# Nanobody variants against a Tumebacillus DUF3906 protein

The target is a DUF3906 domain-containing protein from Tumebacillus.

Target sequence: MYLYKLEAKGKGFPDAFVIVLAEDEEGAFQAADQLLQRNALGLIEVSEIAIVEKKRAEKANGYVLER

Starting nanobody, numbered sequentially along the chain: EVQLVESGGGLVQAGGSLRLFCAASGFTDNNAIMAWLRQAPGKRREWVADINSGGNPRYADSVKDRFTISRDNAKNTVSLQMNSLKPEDTAIYFCARTKYGMRSERPLSEHAYPYWGQGTQVTVSS

Predicted starting complex, target first:
């Protein structure tokens, strides 16, 4: 189980980081796509999703996202 | 309507070469990964090669240094140059495409590809 950081780009939403728990990369892509669709205010078109980092899902692990 | 159409398959003697083509139509961008997978009689479909939008290829160990995948975004085509063919390369070869661009460490499984061509037969005689 890993904590994945993904970056998503497309139309209908601003460039986004998506953080998901998944067993593998394909699970991470699926989870990120689902989250983007569920949280969208309107129709979106994803053009690219990239895994940018992963960490083991352990206590105290996480990501700092700077503004 | 989106479509992938393979061509270039045929019968070739061992040691020979073939070049496969995949024409993509109806897609709105070139961000996706394009892949070749193959299925030999009685076997599961296996990944052969893929190429990202930037033209960076990946290959299965069994075909590395013999096959070359390339992509022409202006023509919306992907090709697979197959050299030094062996009887074990005999299979139906499928062109496949992801829904959007994906960047991953490992090659994607066949389940990551919602779009497929009909396949083209490659037969390598000994």
């Amino acid at each position: 189980m890993y904590l994945y950081k993904l970056e998503a780009k497309g139309k209908g939403f601003p460039d986004a980081f998506v953080i998901v728990l998944a067993e593998d990369e394909e699970g991470a892509f699926q989870a990120a796509d689902q989250l983007l669709q569920r949280n969208a205010l309107g129709l979106i078109e994803v053009s690219e999703i990239a895994i940018v980092e992963k960490k083991r899902a352990e206590k105290a692990n996480g990501y700092v996202l700077e503004r | 309507e989106v479509q992938l159409v393979e061509s270039g398959g045929g019968l070739v003697q061992a040691g020979g070469s073939l070049r496969l083509f995949c024409a993509a139509s109806g897609f709105t961008d070139n961000n996706a990964i394009m892949a070749w997978l193959r299925q030999a009689p009685g076997k599961r479909r296996e990944w052969v090669a893929d190429i990202n939008s930037g033209g960076n290829p990946r290959y299965a160990d069994s075909v590395k240094d013999r096959f070359t995948i390339s992509r022409d975004n202006a023509k919306n085509t992907v090709s697979l140059q197959m050299n030094s063919l062996k009887p074990e390369d005999t299979a139906i070869y499928f062109c496949a495409r992801t829904k959007y661009g994906m960047r991953s460490e490992r090659p994607l499984s066949e389940h990551a590809y919602p779009y497929w061509g009909q396949g083209t037969q490659v037969t390598v005689s000994s």

All structures and effects described here are computed predictions, plausible but untested by experiment.

## 1. Y100R

Y100R, in the binder's CDR3 loop, is predicted to be harmful. In the parent, the best design so far, the tyrosine hydrogen-bonds to target D33 and rests against D33, V46, S47 and I49. The mutant cannot be placed reliably. Arginine complements an aspartate's charge, but probably cannot replace the ring's fit against valine and isoleucine.

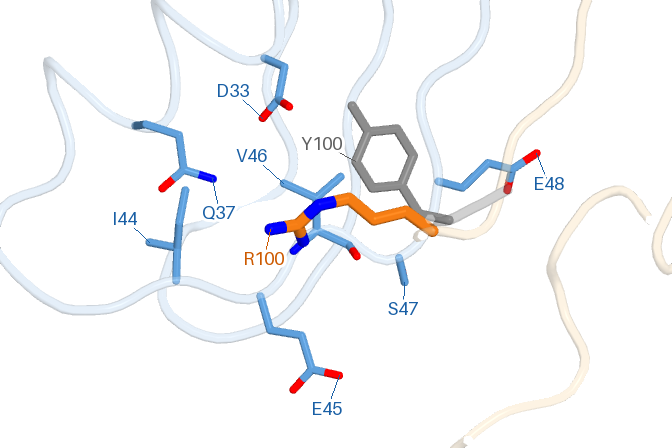
Y100R laid onto the parent's pose, with the old side chain gray, the new one orange, and target residues including D33, V46 and S47 blue. The close-ups each come from a single predicted structure, whose polar contacts are dashed; the text counts only contacts that most of the models share.

## 2. M102G

The CDR3 mutant M102G is a poorer predicted binder than the parent. Methionine lies against F29 on a target helix, and with glycine the binding mode becomes uncertain. Removing the side chain likely uncovers the aromatic ring and may also loosen the loop.

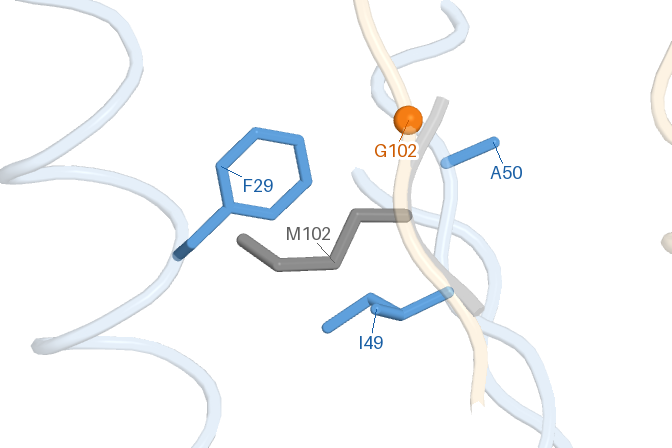
M102G beside target F29, I49 and A50.

## 3. S109D

S109D, further along CDR3, is predicted to do harm. The serine hydrogen-bonds to target E26 through both backbone and side chain, whereas the mutant has no dependable placement. Aspartate lacks the hydroxyl donor and would bring a negative charge up to the glutamate, a plausible source of repulsion.

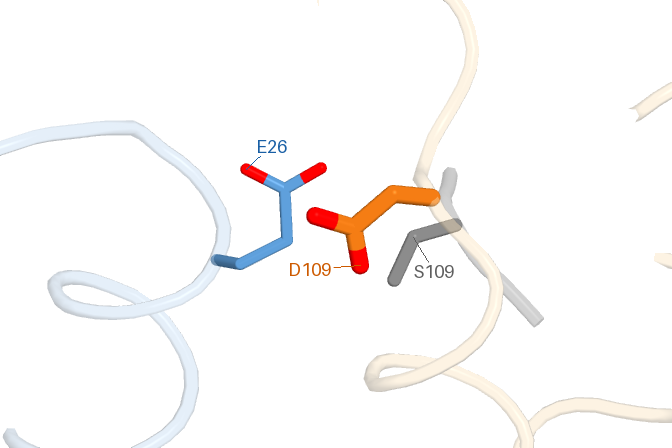
S109D beside target E26.

## 4. R106H

R106H in CDR3 gives a better predicted binder and becomes the parent. Histidine keeps the backbone hydrogen bond to target E25 and also settles against that residue. Although arginine seems the natural partner for glutamate, it makes no salt bridge here, so the compact ring may gain a closer fit at little cost.

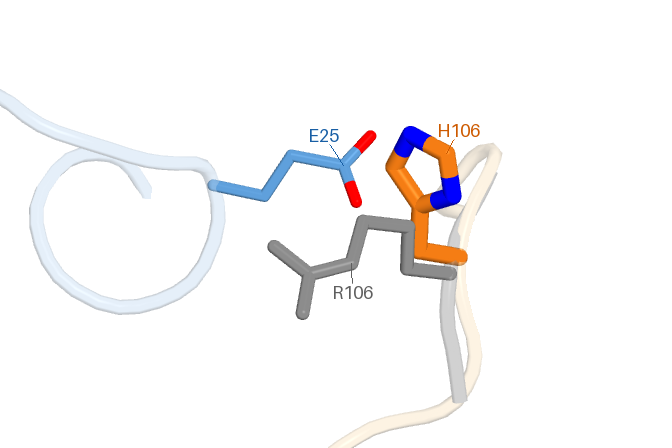
R106H beside target E25.

## 5. Y100W

Y100W is predicted to be very harmful. The tyrosine spans target D33 and the strand residues V46, S47 and I49, but no convincing complex emerges with tryptophan. Aromatic character alone appears insufficient. Taken with the arginine mutant, this suggests that the site suits tyrosine's particular size and its hydroxyl.

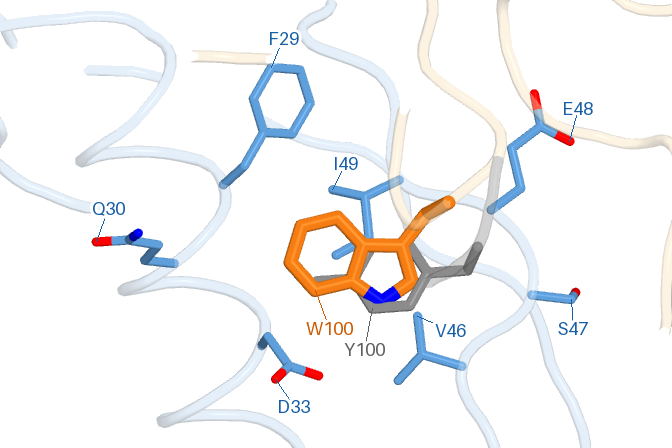
Y100W among target residues including D33, V46, S47 and I49.

## 6. E105K

The CDR3 charge reversal E105K is predicted to be harmless but no help, and the parent stays. Glutamate sits near the like charge of target E25 while its backbone hydrogen-bonds to that residue. Lysine makes no lasting contact, and backbone bonds from binder H106 to target E25 and binder S109 to target E26 also disappear. These losses may cancel any relief from repulsion.

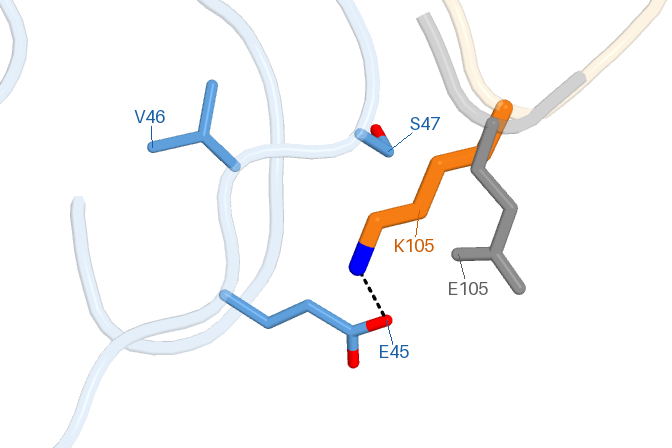
E105K with the parent laid onto the mutant's pose, showing target E45, V46 and S47.

## 7. S104H

With S104H in CDR3, the nanobody is a much poorer predicted binder. Serine fits against target F29, while the histidine mutant finds no trustworthy position. The space beside the phenyl ring may be too tight for an imidazole.

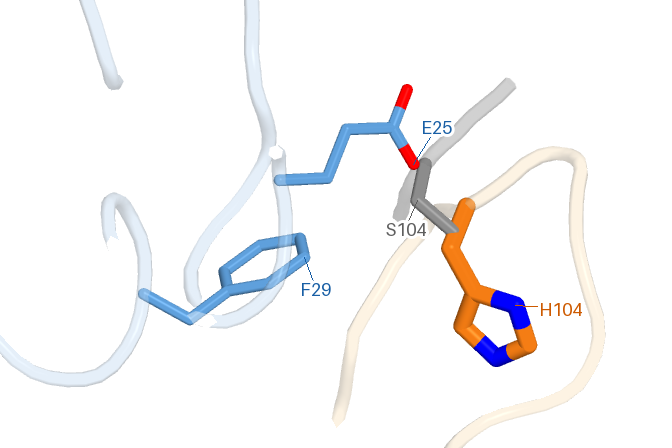
S104H beside target E25 and F29.

## 8. A112L

A112L, late in CDR3, is predicted to be helpful and joins R106H in the parent. Alanine only grazes target E26, whereas leucine lies against both E26 and F29, probably burying more nonpolar surface.

Neighboring contacts also change. Binder S104 gains a hydrogen bond to target E25, and binder S109 and H111 close in on target E26. Binder E105 and H106 lose their backbone bonds to target E25, but E105 also escapes its like charge.

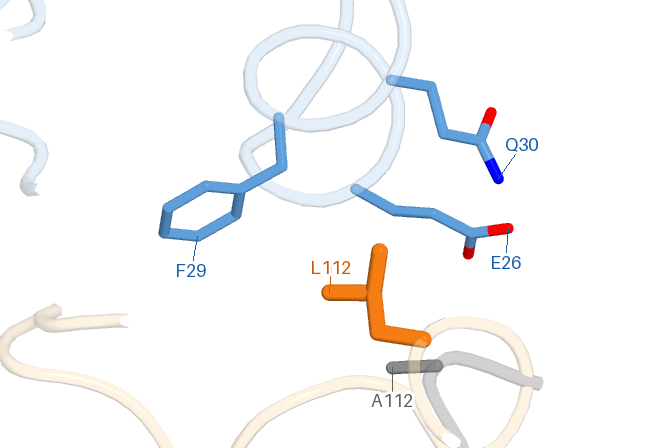
A112L beside target E26, F29 and Q30.

## 9. G101K

The CDR3 substitution G101K is predicted to do great harm. Glycine forms backbone hydrogen bonds with the backbone of target S47 and I49, as adjacent strands do in a sheet. With lysine the complex is poorly defined, perhaps because this close pairing leaves no room for a long side chain or needs glycine's conformational freedom.

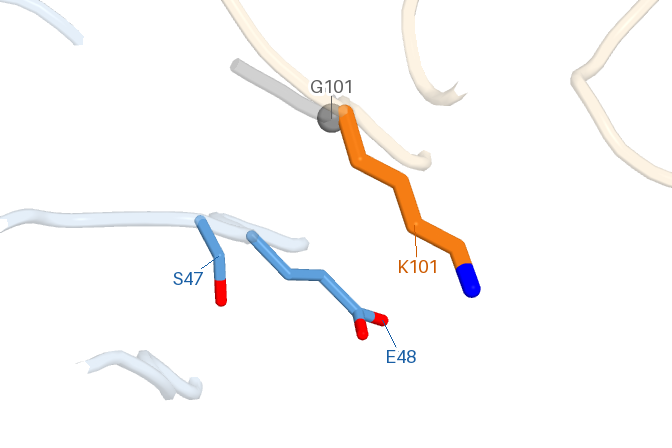
G101K beside target S47 and E48.

## 10. M102V

M102V makes a far poorer predicted binder. Methionine's contact with target F29 gives way to an unresolved binding mode. Valine is also hydrophobic, but it is shorter and branches near the backbone, so reach and flexibility seem to matter here.

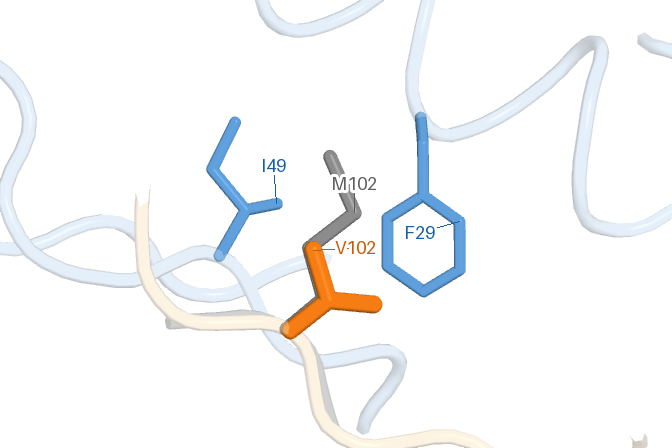
M102V beside target F29 and I49.

## 11. L112Y

L112Y is predicted to be strongly harmful. Tyrosine still touches target E26 and adds a hydrogen bond to its backbone, but loses leucine's contact with target F29. The neighboring changes that came with leucine are reversed, returning binder E105 to the vicinity of target E25. The added bond apparently cannot repay the lost packing.

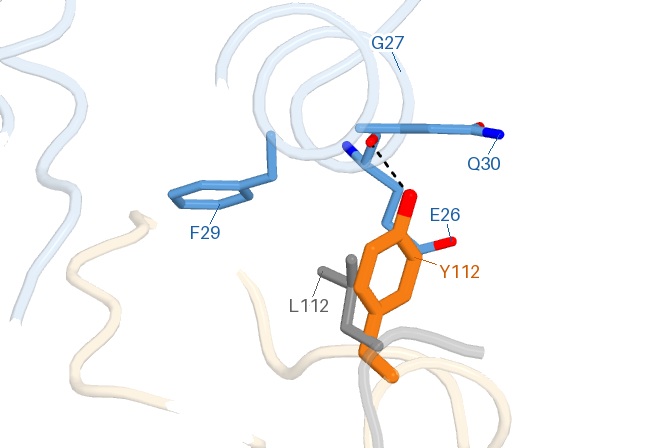
L112Y beside target E26, G27, F29 and Q30.

## 12. L108Q

The CDR3 mutant L108Q is a much poorer predicted binder. Leucine is another of the side chains gathered around target F29, and glutamine leaves the docking in doubt. The two are broadly similar in size, which points to the polar amide as the likely difficulty.

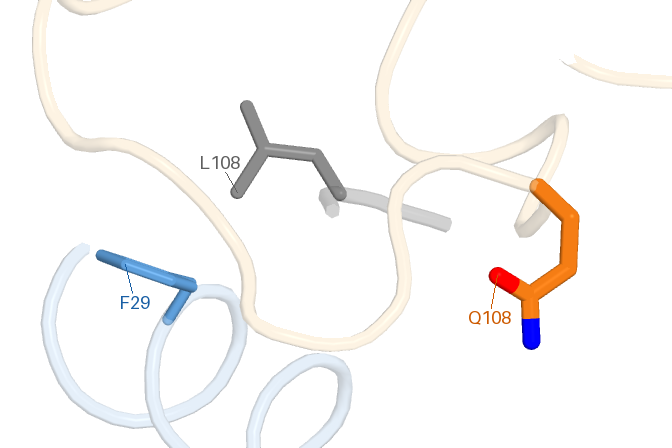
L108Q laid onto the parent's pose beside target F29.

## 13. S104Y

For S104Y, the prediction is severe harm. In this parent, serine both touches target F29 and hydrogen-bonds to target E25. The mutant yields no reliable complex. Tyrosine retains a hydroxyl but holds it much farther out, and as with histidine, bulk is the probable obstacle.

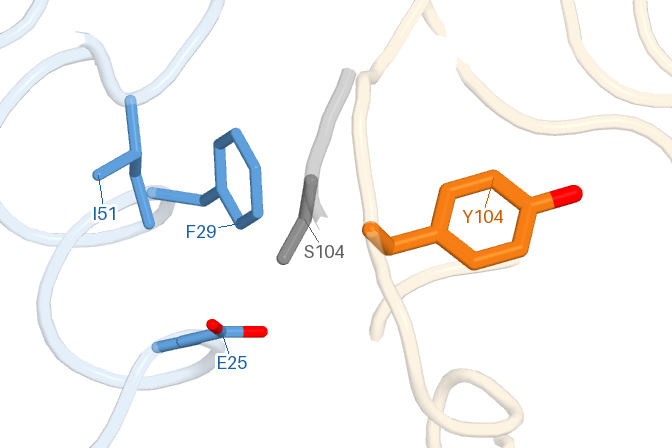
S104Y beside target E25, F29 and I51.

## 14. H111R

H111R in CDR3 is predicted to be neutral and is not carried forward. Arginine leans on target E26 as histidine does, without forming a salt bridge. Simply placing a positive charge near this glutamate seems to offer little.

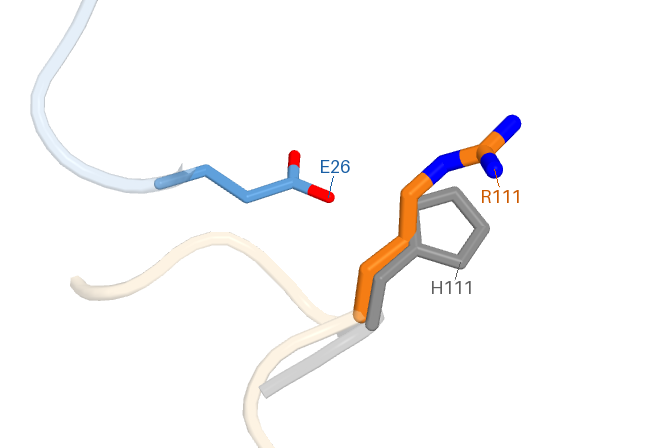
H111R beside target E26.

## 15. L108D

L108D is predicted to be very harmful. Where leucine meets target F29 in the parent, the aspartate mutant has no well-supported arrangement. As with glutamine, a polar group probably makes a poor cover for the ring, and the target's nearby glutamates may add repulsion.

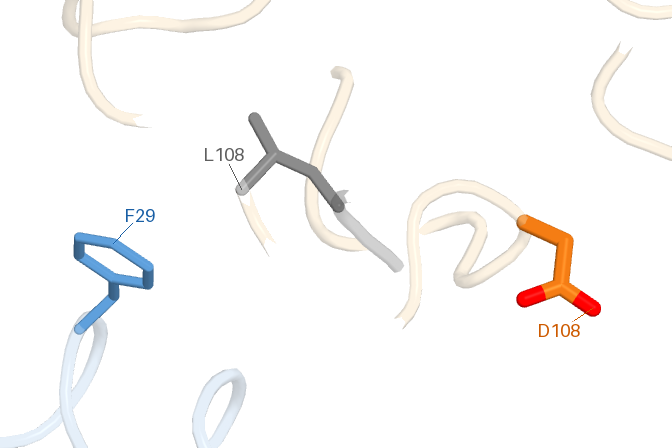
L108D laid onto the parent's pose beside target F29.

## 16. H111S

H111S leaves predicted binding about the same, so the parent keeps histidine. Serine trades packing against target E26 for hydrogen bonds to E26 and Q30. Around target E25, binder S104 loses its hydrogen bond, binder E105 and H106 regain their backbone bonds, and E105 again approaches the like charge. Gains and losses appear to balance.

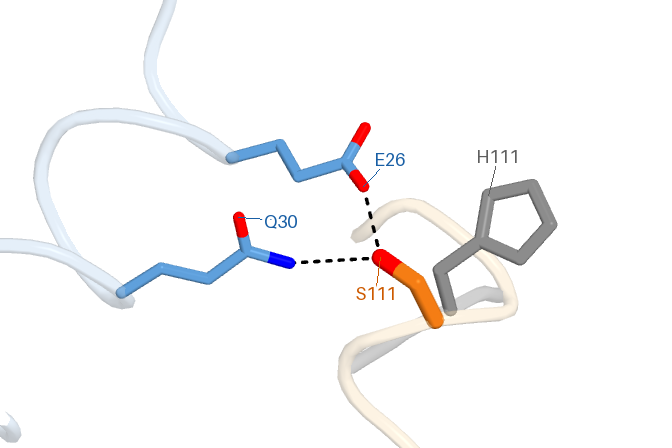
H111S beside target E26 and Q30.

## 17. A32G

A32G, in CDR1, yields a better predicted binder and is added to the parent. Neither alanine nor glycine touches the target consistently, so the contacts do not explain the gain. An indirect effect on loop shape is possible.

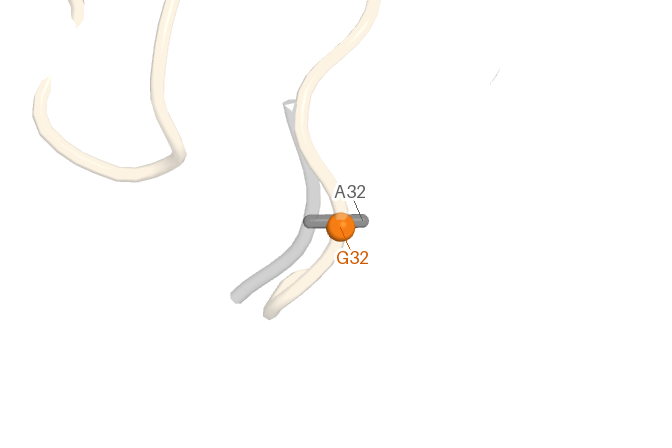
A32G, with no target residue close enough to be drawn.

## 18. S104R

The S104R mutant is a far poorer predicted binder. Arginine replaces serine's hydrogen bond to target E25 with a salt bridge and lies against E25 and F29, while binder H106 loses a hydrogen bond to E25. The new contacts look favorable and do not readily explain so large a loss. As with histidine and tyrosine, the larger side chain may strain the loop's fit.

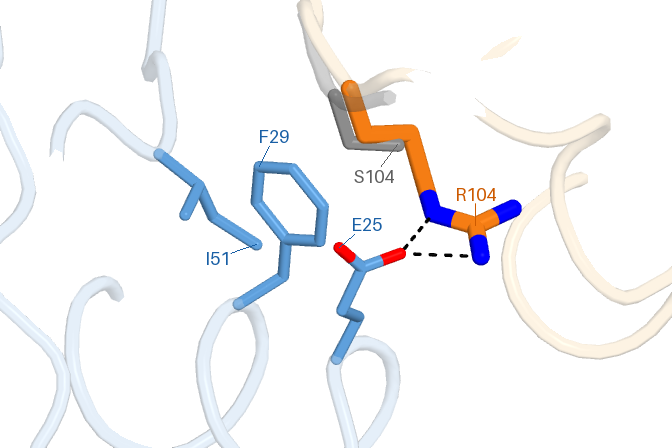
S104R beside target E25, F29 and I51.

## 19. M102R

M102R is predicted to be highly harmful. Methionine rests on target F29, but the arginine mutant cannot be positioned with any certainty. Arginine has length but carries a charge, while glycine and valine lack reach, so this position seems to need a side chain both long and nonpolar.

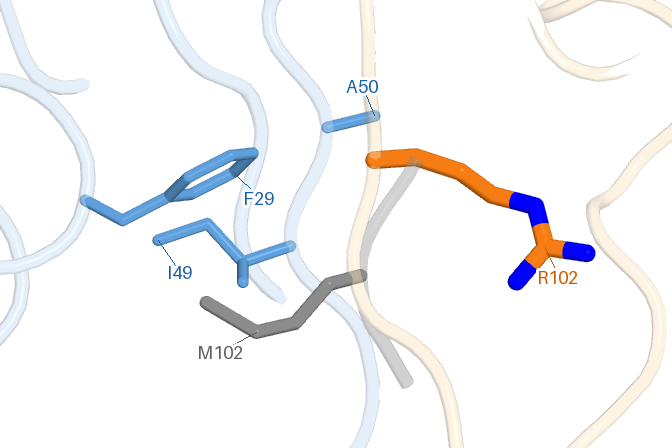
M102R beside target F29, I49 and A50.

## What the target wants from a binder

The best design is A32G/R106H/A112L, a far better predicted binder than the start, with a confidently modelled interface.

Final sequence: EVQLVESGGGLVQAGGSLRLFCAASGFTDNNGIMAWLRQAPGKRREWVADINSGGNPRYADSVKDRFTISRDNAKNTVSLQMNSLKPEDTAIYFCARTKYGMRSEHPLSEHLYPYWGQGTQVTVSS

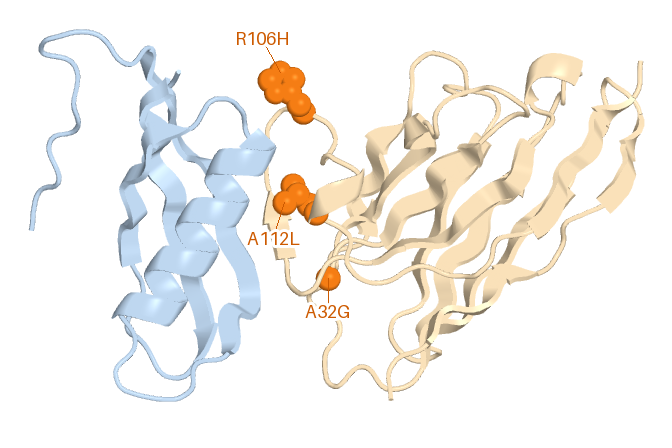
The final complex, with the target pale blue, the binder pale orange, and side chains that differ from the start as orange spheres.

The predictions favor a CDR3 that pairs with a target strand while covering a neighboring helix. The backbones of binder G101 and R103 bond along target S47, I49 and I51, and binder Y100 links that strand to target D33. Tyrosine at 100 and glycine at 101 are preferred to every replacement tried.

Around target F29, the favored binder side chains are nonpolar and closely fitted: methionine at 102 and leucine at 108 and 112, alongside a small serine at 104. Target E25 and E26 are served by hydrogen bonds from binder S104, H106 and S109. Binder position 111 tolerates histidine, arginine or serine, 105 accepts either charge, and glycine is favored over alanine at 32 without a steady contact.

The predictions argue against bulk at binder 101 or 104, short or charged side chains at 102, polar ones at 108, aspartate at 109 and tyrosine at 112. Although the site is acidic, none of the added lysines or arginines improves predicted binding, which suggests that fit matters more here than opposite charge.